Substitutions in a nanobody designed against a RelE/ParE family toxin

The target is a type II toxin-antitoxin system RelE/ParE family toxin from the Parcubacteria group.

Target sequence: MDKIKKALRKLDAKEQKLVREALILLKAGQYDTLDLKKLKGRDDIYRIRKGSIRIIFRKDRAGKIYILAIERRSNTTYNF

Starting nanobody, numbered sequentially along its chain: QVQLQESGGGLVQAGGSLRLSCAASGTIFSTNIMGWYRQAPGKERELVAGIDGYGITIYADSVKSRFTISRDNAKNTVYLQMNSLKPEDTAVYYCAALGIFDDDYDYWGQGTQVTVSS

Modelled complex:
Amino acid sequence: MDKIKKALRKLDAKEQKLVREALILLKAGQYDTLDLKKLKGRDDIYRIRKGSIRIIFRKDRAGKIYILAIERRSNTTYNF
Amino acid sequence: QVQLQESGGGLVQAGGSLRLSCAASGTIFSTNIMGWYRQAPGKERELVAGIDGYGITIYADSVKSRFTISRDNAKNTVYLQMNSLKPEDTAVYYCAALGIFDDDYDYWGQGTQVTVSS
């Protein structure tokens, strides 16, 4: 089972809806509607906030999206 | 090899309705985000509506309340019901199946012309 699928299943129904909406927008290239920031230390790693949830992804030079993590907000620092 | 098959485009007068259909293979249908995109001459392709395998939907603001995306799991088909059409809706409409996970591929239909006359 994909670790991203597992992380999504750990969320409640309201949280899952928010994440799935964000993933649709992300895959559609609709970045302007997302609360998106680049993470420090890497030019290709980004974070989306949706309520208490963070989605971490990498965008390669061809524009392909790789979802790295889905998690609740915490004190976790992402240094890549 | 054709992975997505679109139908339902055409010419319609302003205020009219059309229903677009897009059939996909069962695997693509269940694992990809299905959606409709459109491109008018001289403009970038834009999202119209998207739906995931769990039925979560997203709409562009310009089509909210007028367009409805839906899925028929038995036929592996997504639909776009377009009501109250405006000349600004004139475009080539593409069905797309976008992958979420590393092993998934993105698939695009060939497009269907929708023309809304004033």

All structures and effects described here are computed predictions, and real binding may differ.

The first candidate is I33A+G50R+Y54N. In the starting binder, I33 in CDR1 rests against target I24 and K27, while in CDR2, G50 grazes target I24 and Y54 lies against target R20. Once this variant is adopted, the binder is predicted to bind far more loosely. No reliable complex emerges, and the starting design remains the parent sequence. Lost nonpolar contact and crowding by the arginine are both plausible causes.

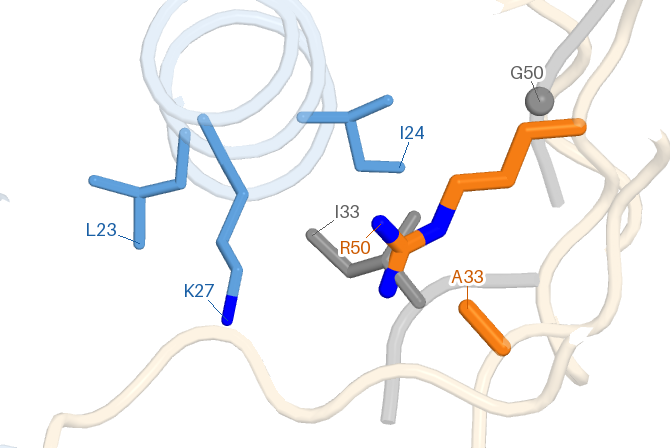
I33A and G50R near target L23, I24 and K27, with old side chains in gray, new ones in orange and target residues in blue. Here and below, any dashes link polar atoms that lie close in one sampled model; the text goes by what most predictions agree on, which may be fewer bonds.

G50R+Y54V+D102Y alters the same CDR2 positions, beside target I24 and R20, along with D102 in CDR3, which brushes target K64 and Y66. Predicted binding after these substitutions is much weaker, again without a dependable placement. G50R recurs in both candidates and may be too bulky beside target I24, although it is never tested alone.

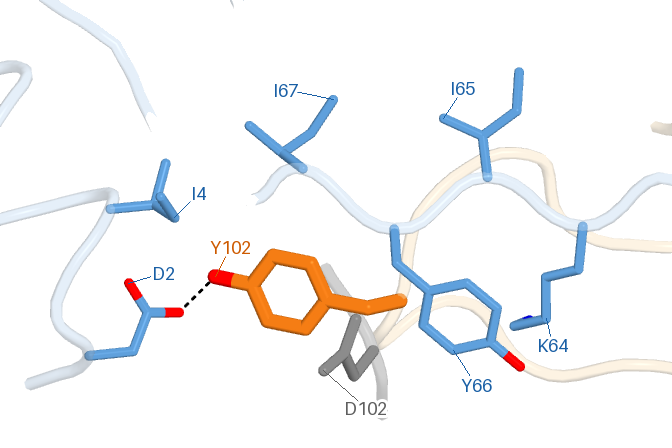
D102Y near target D2, I4 and K64 to I67.

I58V shortens a CDR2 side chain that sits against the target's helical residues E21, I24 and L25. With I58V, the modelled hold on the target tightens. Valine reaches the same residues, so the contacts do not explain the gain; perhaps it fits more comfortably while keeping the branched, nonpolar character of isoleucine. I58V enters the parent sequence.

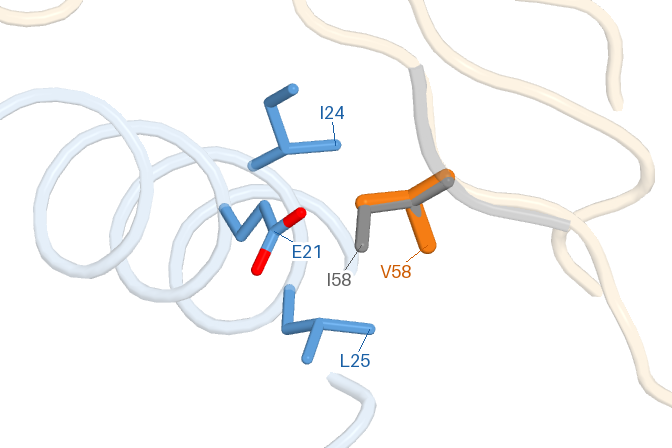
I58V beside target E21, I24 and L25.

The next change is I56Y, at a CDR2 residue that touches target K17, R20 and E21. Its computed effect is a looser hold, and it is set aside. The tyrosine keeps target K17 and R20 but trades E21 for Q16. A large ring may suit the carbon stems of these charged side chains less well than a compact aliphatic group does.

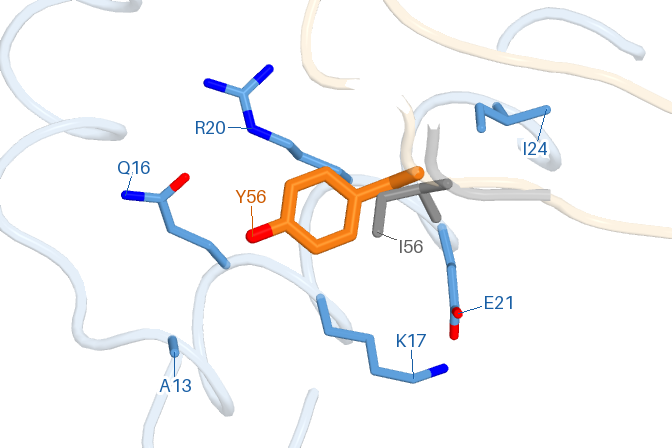
I56Y among target Q16, K17, R20 and E21.

I56L+L98I+I100M combines another substitution beside target K17, R20 and E21 with two in CDR3, where L98 leans on target K27 and I100 skims target L23 and I67. Carrying these, the binder is expected to attach less firmly. L56 adds contact with target I24 and M100 settles against target L23, but I98 only grazes target K27. Binder V58 loses target E21, binder D106 loses its salt bridge to target K27, and binder D103 approaches the like-charged target D2. These costs seem to outweigh the gains, and the parent sequence stands.

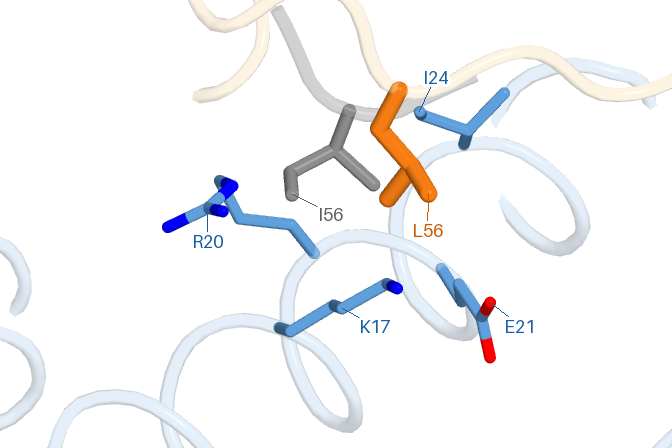
I56L beside target K17, R20, E21 and I24.

In D52K+L98Y+D106L, the original D52 in CDR2 forms a salt bridge with target R20, and L98 and D106 meet target K27 through nonpolar contact and a salt bridge, respectively. As long as these substitutions are included, the binder is predicted to fall far short of the parent sequence. No credible binding arrangement is found. Removing acidic partners of basic target residues, and placing a lysine beside an arginine, is a likely cause, though the tyrosine may contribute.

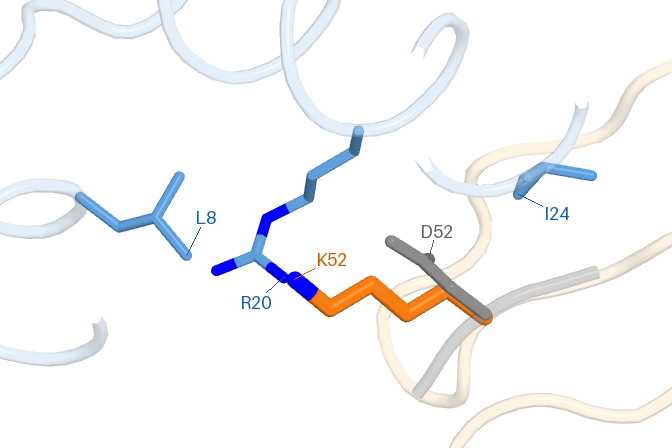
D52K near target L8, R20 and I24, with the variant superimposed on the earlier design's pose.

G99L adds a side chain to a CDR3 glycine whose backbone hydrogen-bonds to target K27. Once it is adopted, the modelled binder binds more loosely, so glycine stays. The hydrogen bond survives and binder I100 even gains contact with target K27, leaving the decline unexplained by contacts. The loop may need a backbone shape that glycine adopts more easily.

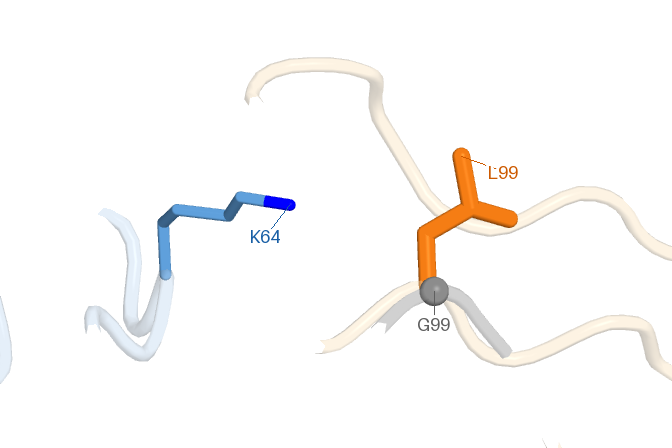
G99L near target K64.

I100L rearranges the side chain that lightly contacts target L23 and I67. Computed binding after I100L is about the same, and isoleucine is retained. Leucine sits more fully against target L23, while the salt bridge from binder D106 to target K27 disappears. The two effects may roughly cancel.

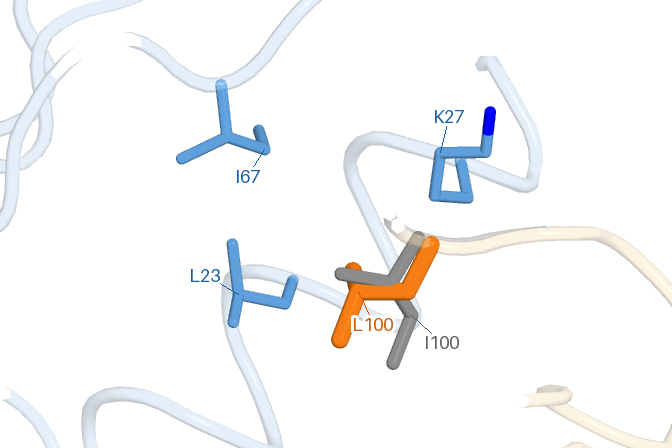
I100L among target L23, K27 and I67.

I33A+Y54W+I100V changes the binder residues that face target I24 and K27, target R20, and the edge of target L23 and I67, respectively. With these substitutions, the predicted hold loosens greatly, and none is kept. W54 still meets target R20 and V100 contacts target L23, but A33 loses target K27 and hardly reaches I24. A gap left by alanine is the most apparent explanation, although I33A is not isolated.

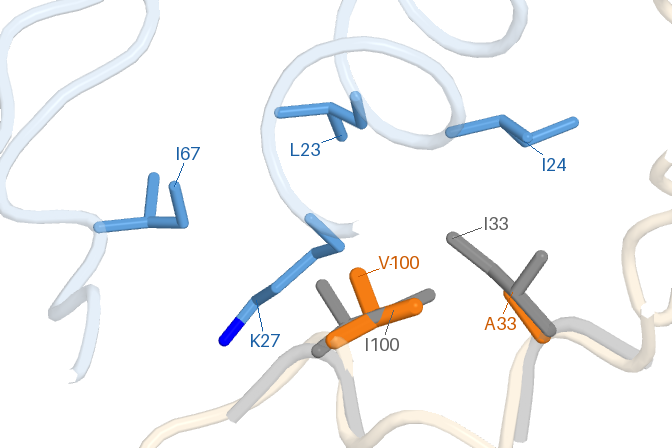
I33A and I100V near target L23, I24, K27 and I67.

The following change is Y54V+F101L+D104L. Y54 lies against target R20, while in CDR3, F101 contacts target I4 and K5, and D104 brushes target K64. The expected effect is a tighter hold. V54 keeps target R20, L101 meets target M1, I4 and I67, and L104 rests on target Y66. Binder I100 also gains contact with target K27 and I67, and binder D102 forms a salt bridge with target K5. CDR3 appears to seat better against the nonpolar side chains of the target's N-terminus and strand, though no single substitution can be credited. All three join I58V in the parent sequence.

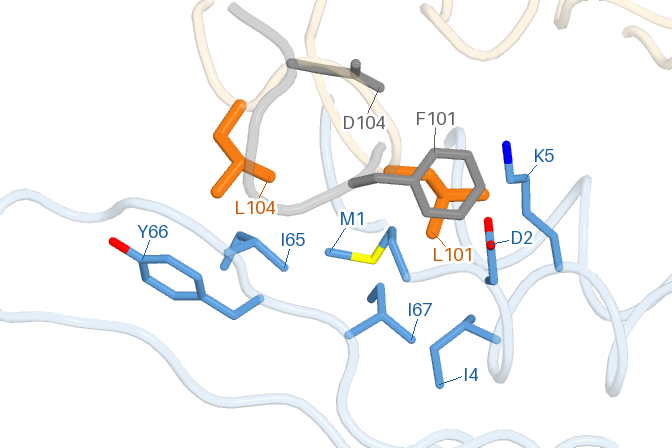
F101L and D104L near target M1, I4, K5, Y66 and I67.

L98F puts an aromatic ring in place of the leucine against target K27. Carrying L98F, the binder is predicted to attach less firmly than the new parent sequence. F98 still touches that lysine, but binder I100 loses it, binder L101 loses target I67, and the salt bridge from binder D102 to target K5 breaks. The ring probably displaces the rest of the loop, and it is not adopted.

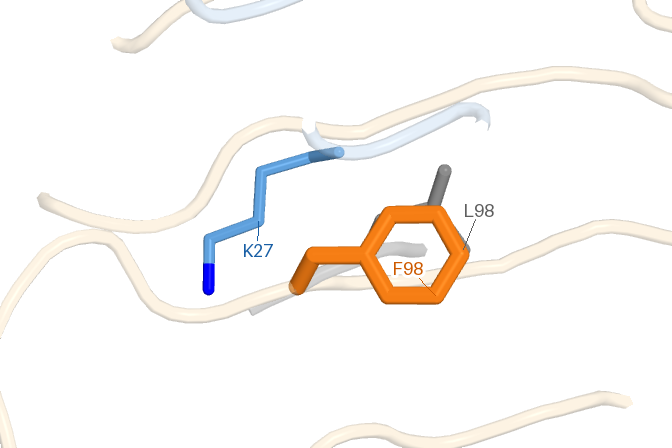
L98F beside target K27.

F29L+I56V+I100V shrinks three binder side chains. F29 in CDR1 has no persistent target contact, I56 now touches target K17 and R20, and I100 lies against target K27 and I67. As long as these substitutions are included, predicted binding tracks the parent sequence closely, and they are not carried forward. Both valines preserve the earlier contacts, V100 adds target L23, and binder L101 shifts from target I4 to K5. Valine seems adequate at both positions in this combination.

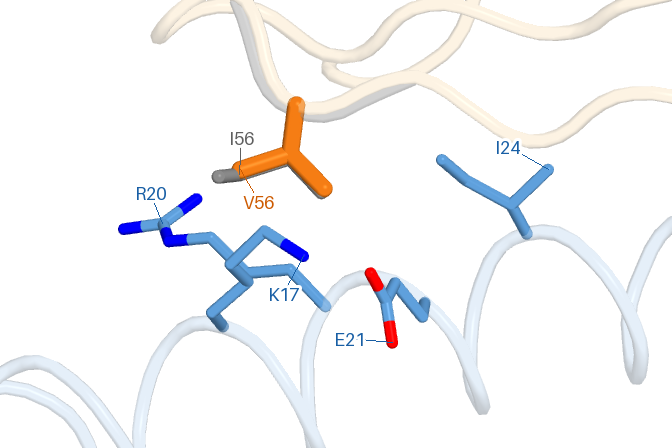
I56V beside target K17, R20, E21 and I24.

F29L is then tested alone, at a position with no lasting contact to the target. Once it is adopted, the binder is expected to bind much as before. Leucine likewise stays clear of the target, which probably explains the tolerance, although binder L101 loses contact with target I4. The parent sequence keeps F29.

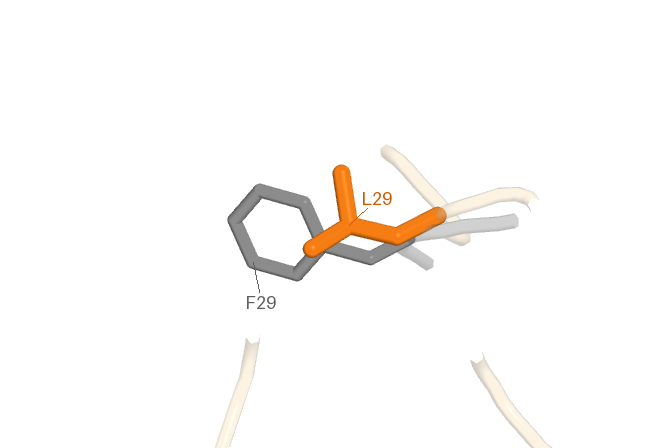
F29L, with no target residue close enough to be drawn.

In G53D+L98F+Y105P, the original G53 in CDR2 makes no regular target contact, L98 lies against target K27, and Y105 in CDR3 skims target K64. Modelled binding after these substitutions is weaker, and they are dropped. D53 gains a salt bridge with target R20, F98 keeps target K27, and P105 has no stable contact. Binder L104 gains a backbone hydrogen bond to target K64 but leaves Y66, and binder L101 loses target I67, as it does with L98F alone. The new polar bonds apparently cannot offset a poorer fit of CDR3.

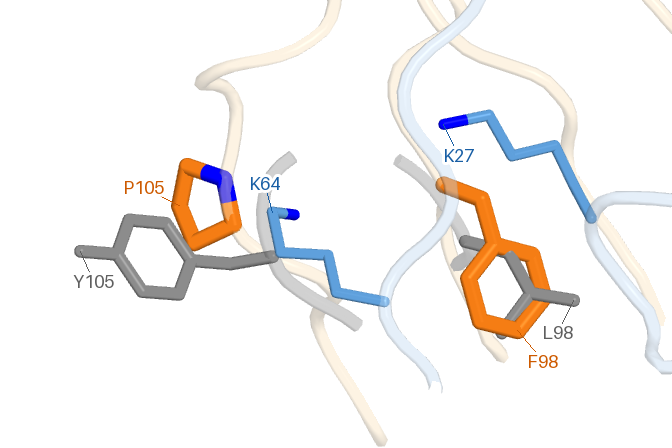
L98F and Y105P near target K27 and K64.

I33W+L101M+Y105W replaces I33, now against target L23, I24 and K27, together with L101, against target M1, I4 and I67, and Y105, at the fringe of target K64. With these substitutions, the computed hold loosens sharply, and the parent sequence is kept. The binder can no longer be placed with confidence. Tryptophan may overfill the space at position 33, but the other substitutions could also be responsible.

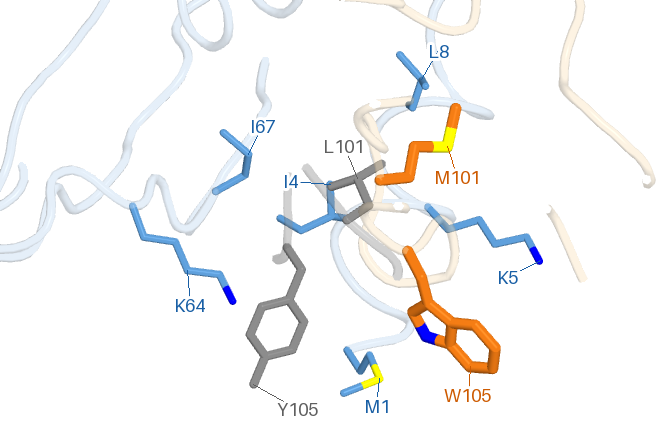
L101M and Y105W near target M1, I4, K5, K64 and I67.

Another change is L98I, which moves the branch point of the side chain resting on target K27. Its predicted effect is a far looser hold, so leucine stays. I98 still contacts that lysine and binder D103 gains a backbone hydrogen bond to target K64, but binder I100 loses target K27 and I67, and binder L101 also loses I67. Since both an isomer and a larger ring disturb neighbouring contacts, leucine's particular shape probably helps position CDR3.

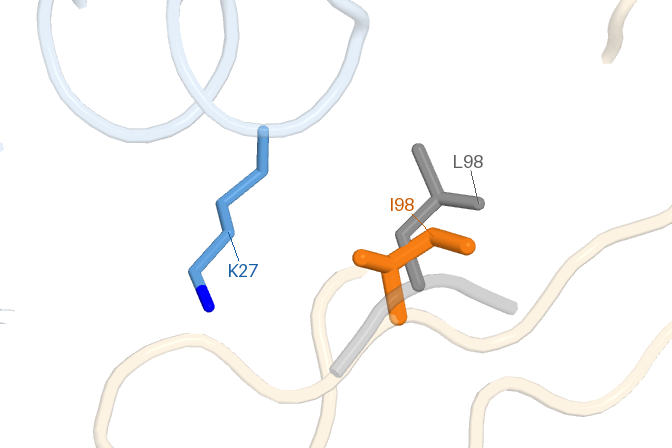
L98I beside target K27.

I56G removes the side chain that lies against target K17 and R20. Carrying I56G, the binder is expected to attach far less firmly, and the substitution is discarded. No trustworthy complex is obtained. Glycine offers no side-chain surface and may make CDR2 more flexible. Taken with the tyrosine and valine variants, this suggests that position 56 needs moderate aliphatic bulk.

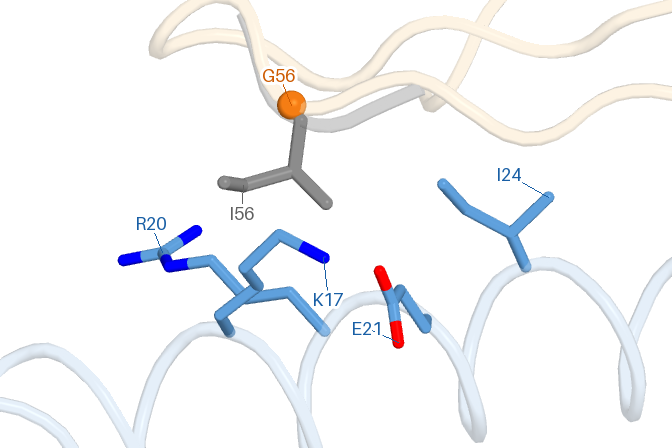
I56G near target K17, R20, E21 and I24, with the variant superimposed on the earlier design's pose.

The best design overall carries Y54V+I58V+F101L+D104L. It is predicted to bind far better than the starting nanobody, with moderate confidence in the modelled interface.

Final sequence: QVQLQESGGGLVQAGGSLRLSCAASGTIFSTNIMGWYRQAPGKERELVAGIDGVGITVYADSVKSRFTISRDNAKNTVYLQMNSLKPEDTAVYYCAALGILDDLYDYWGQGTQVTVSS

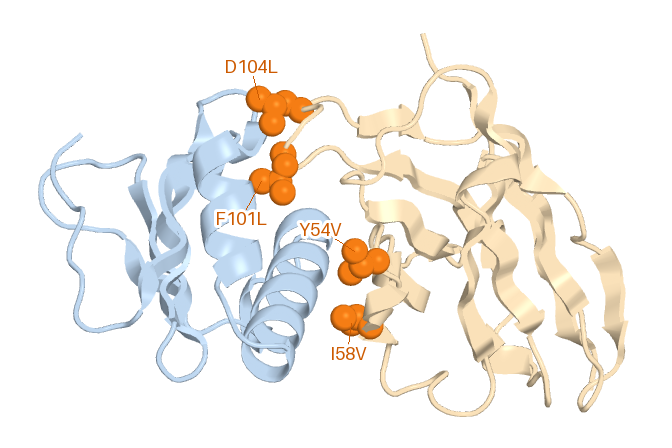
The final complex, with the target in pale blue, the binder in pale orange and side chains that differ from the start as orange spheres.

Against the target's helical surface from K17 to A28, the predictions favor compact aliphatic side chains: isoleucine at binder position 33, isoleucine or perhaps valine at 56, and valine at 58, with valine also accommodated at 54. Framework residues Y37 and L47 cover target A28, though neither is varied. In CDR3, they favor L98 and G99 at target K27 and a branched nonpolar residue at 100. L101 and L104, supported only as part of a combination, extend the contact to target M1, I4, Y66 and I67. Acidic binder residues complement the basic ones around this surface, with D52 facing target R20, D102 facing K5 and D106 facing K27.

The predictions disfavor tyrosine or glycine at binder position 56, phenylalanine or isoleucine at 98, and leucine at 99. With less certainty, because the evidence comes from combined substitutions, they also argue against alanine or tryptophan at 33, arginine at 50 and lysine at 52. Overall, they favor side chains that fit closely and leave CDR3 seated against target K27 and I67 over those that add a contact while disturbing their neighbours.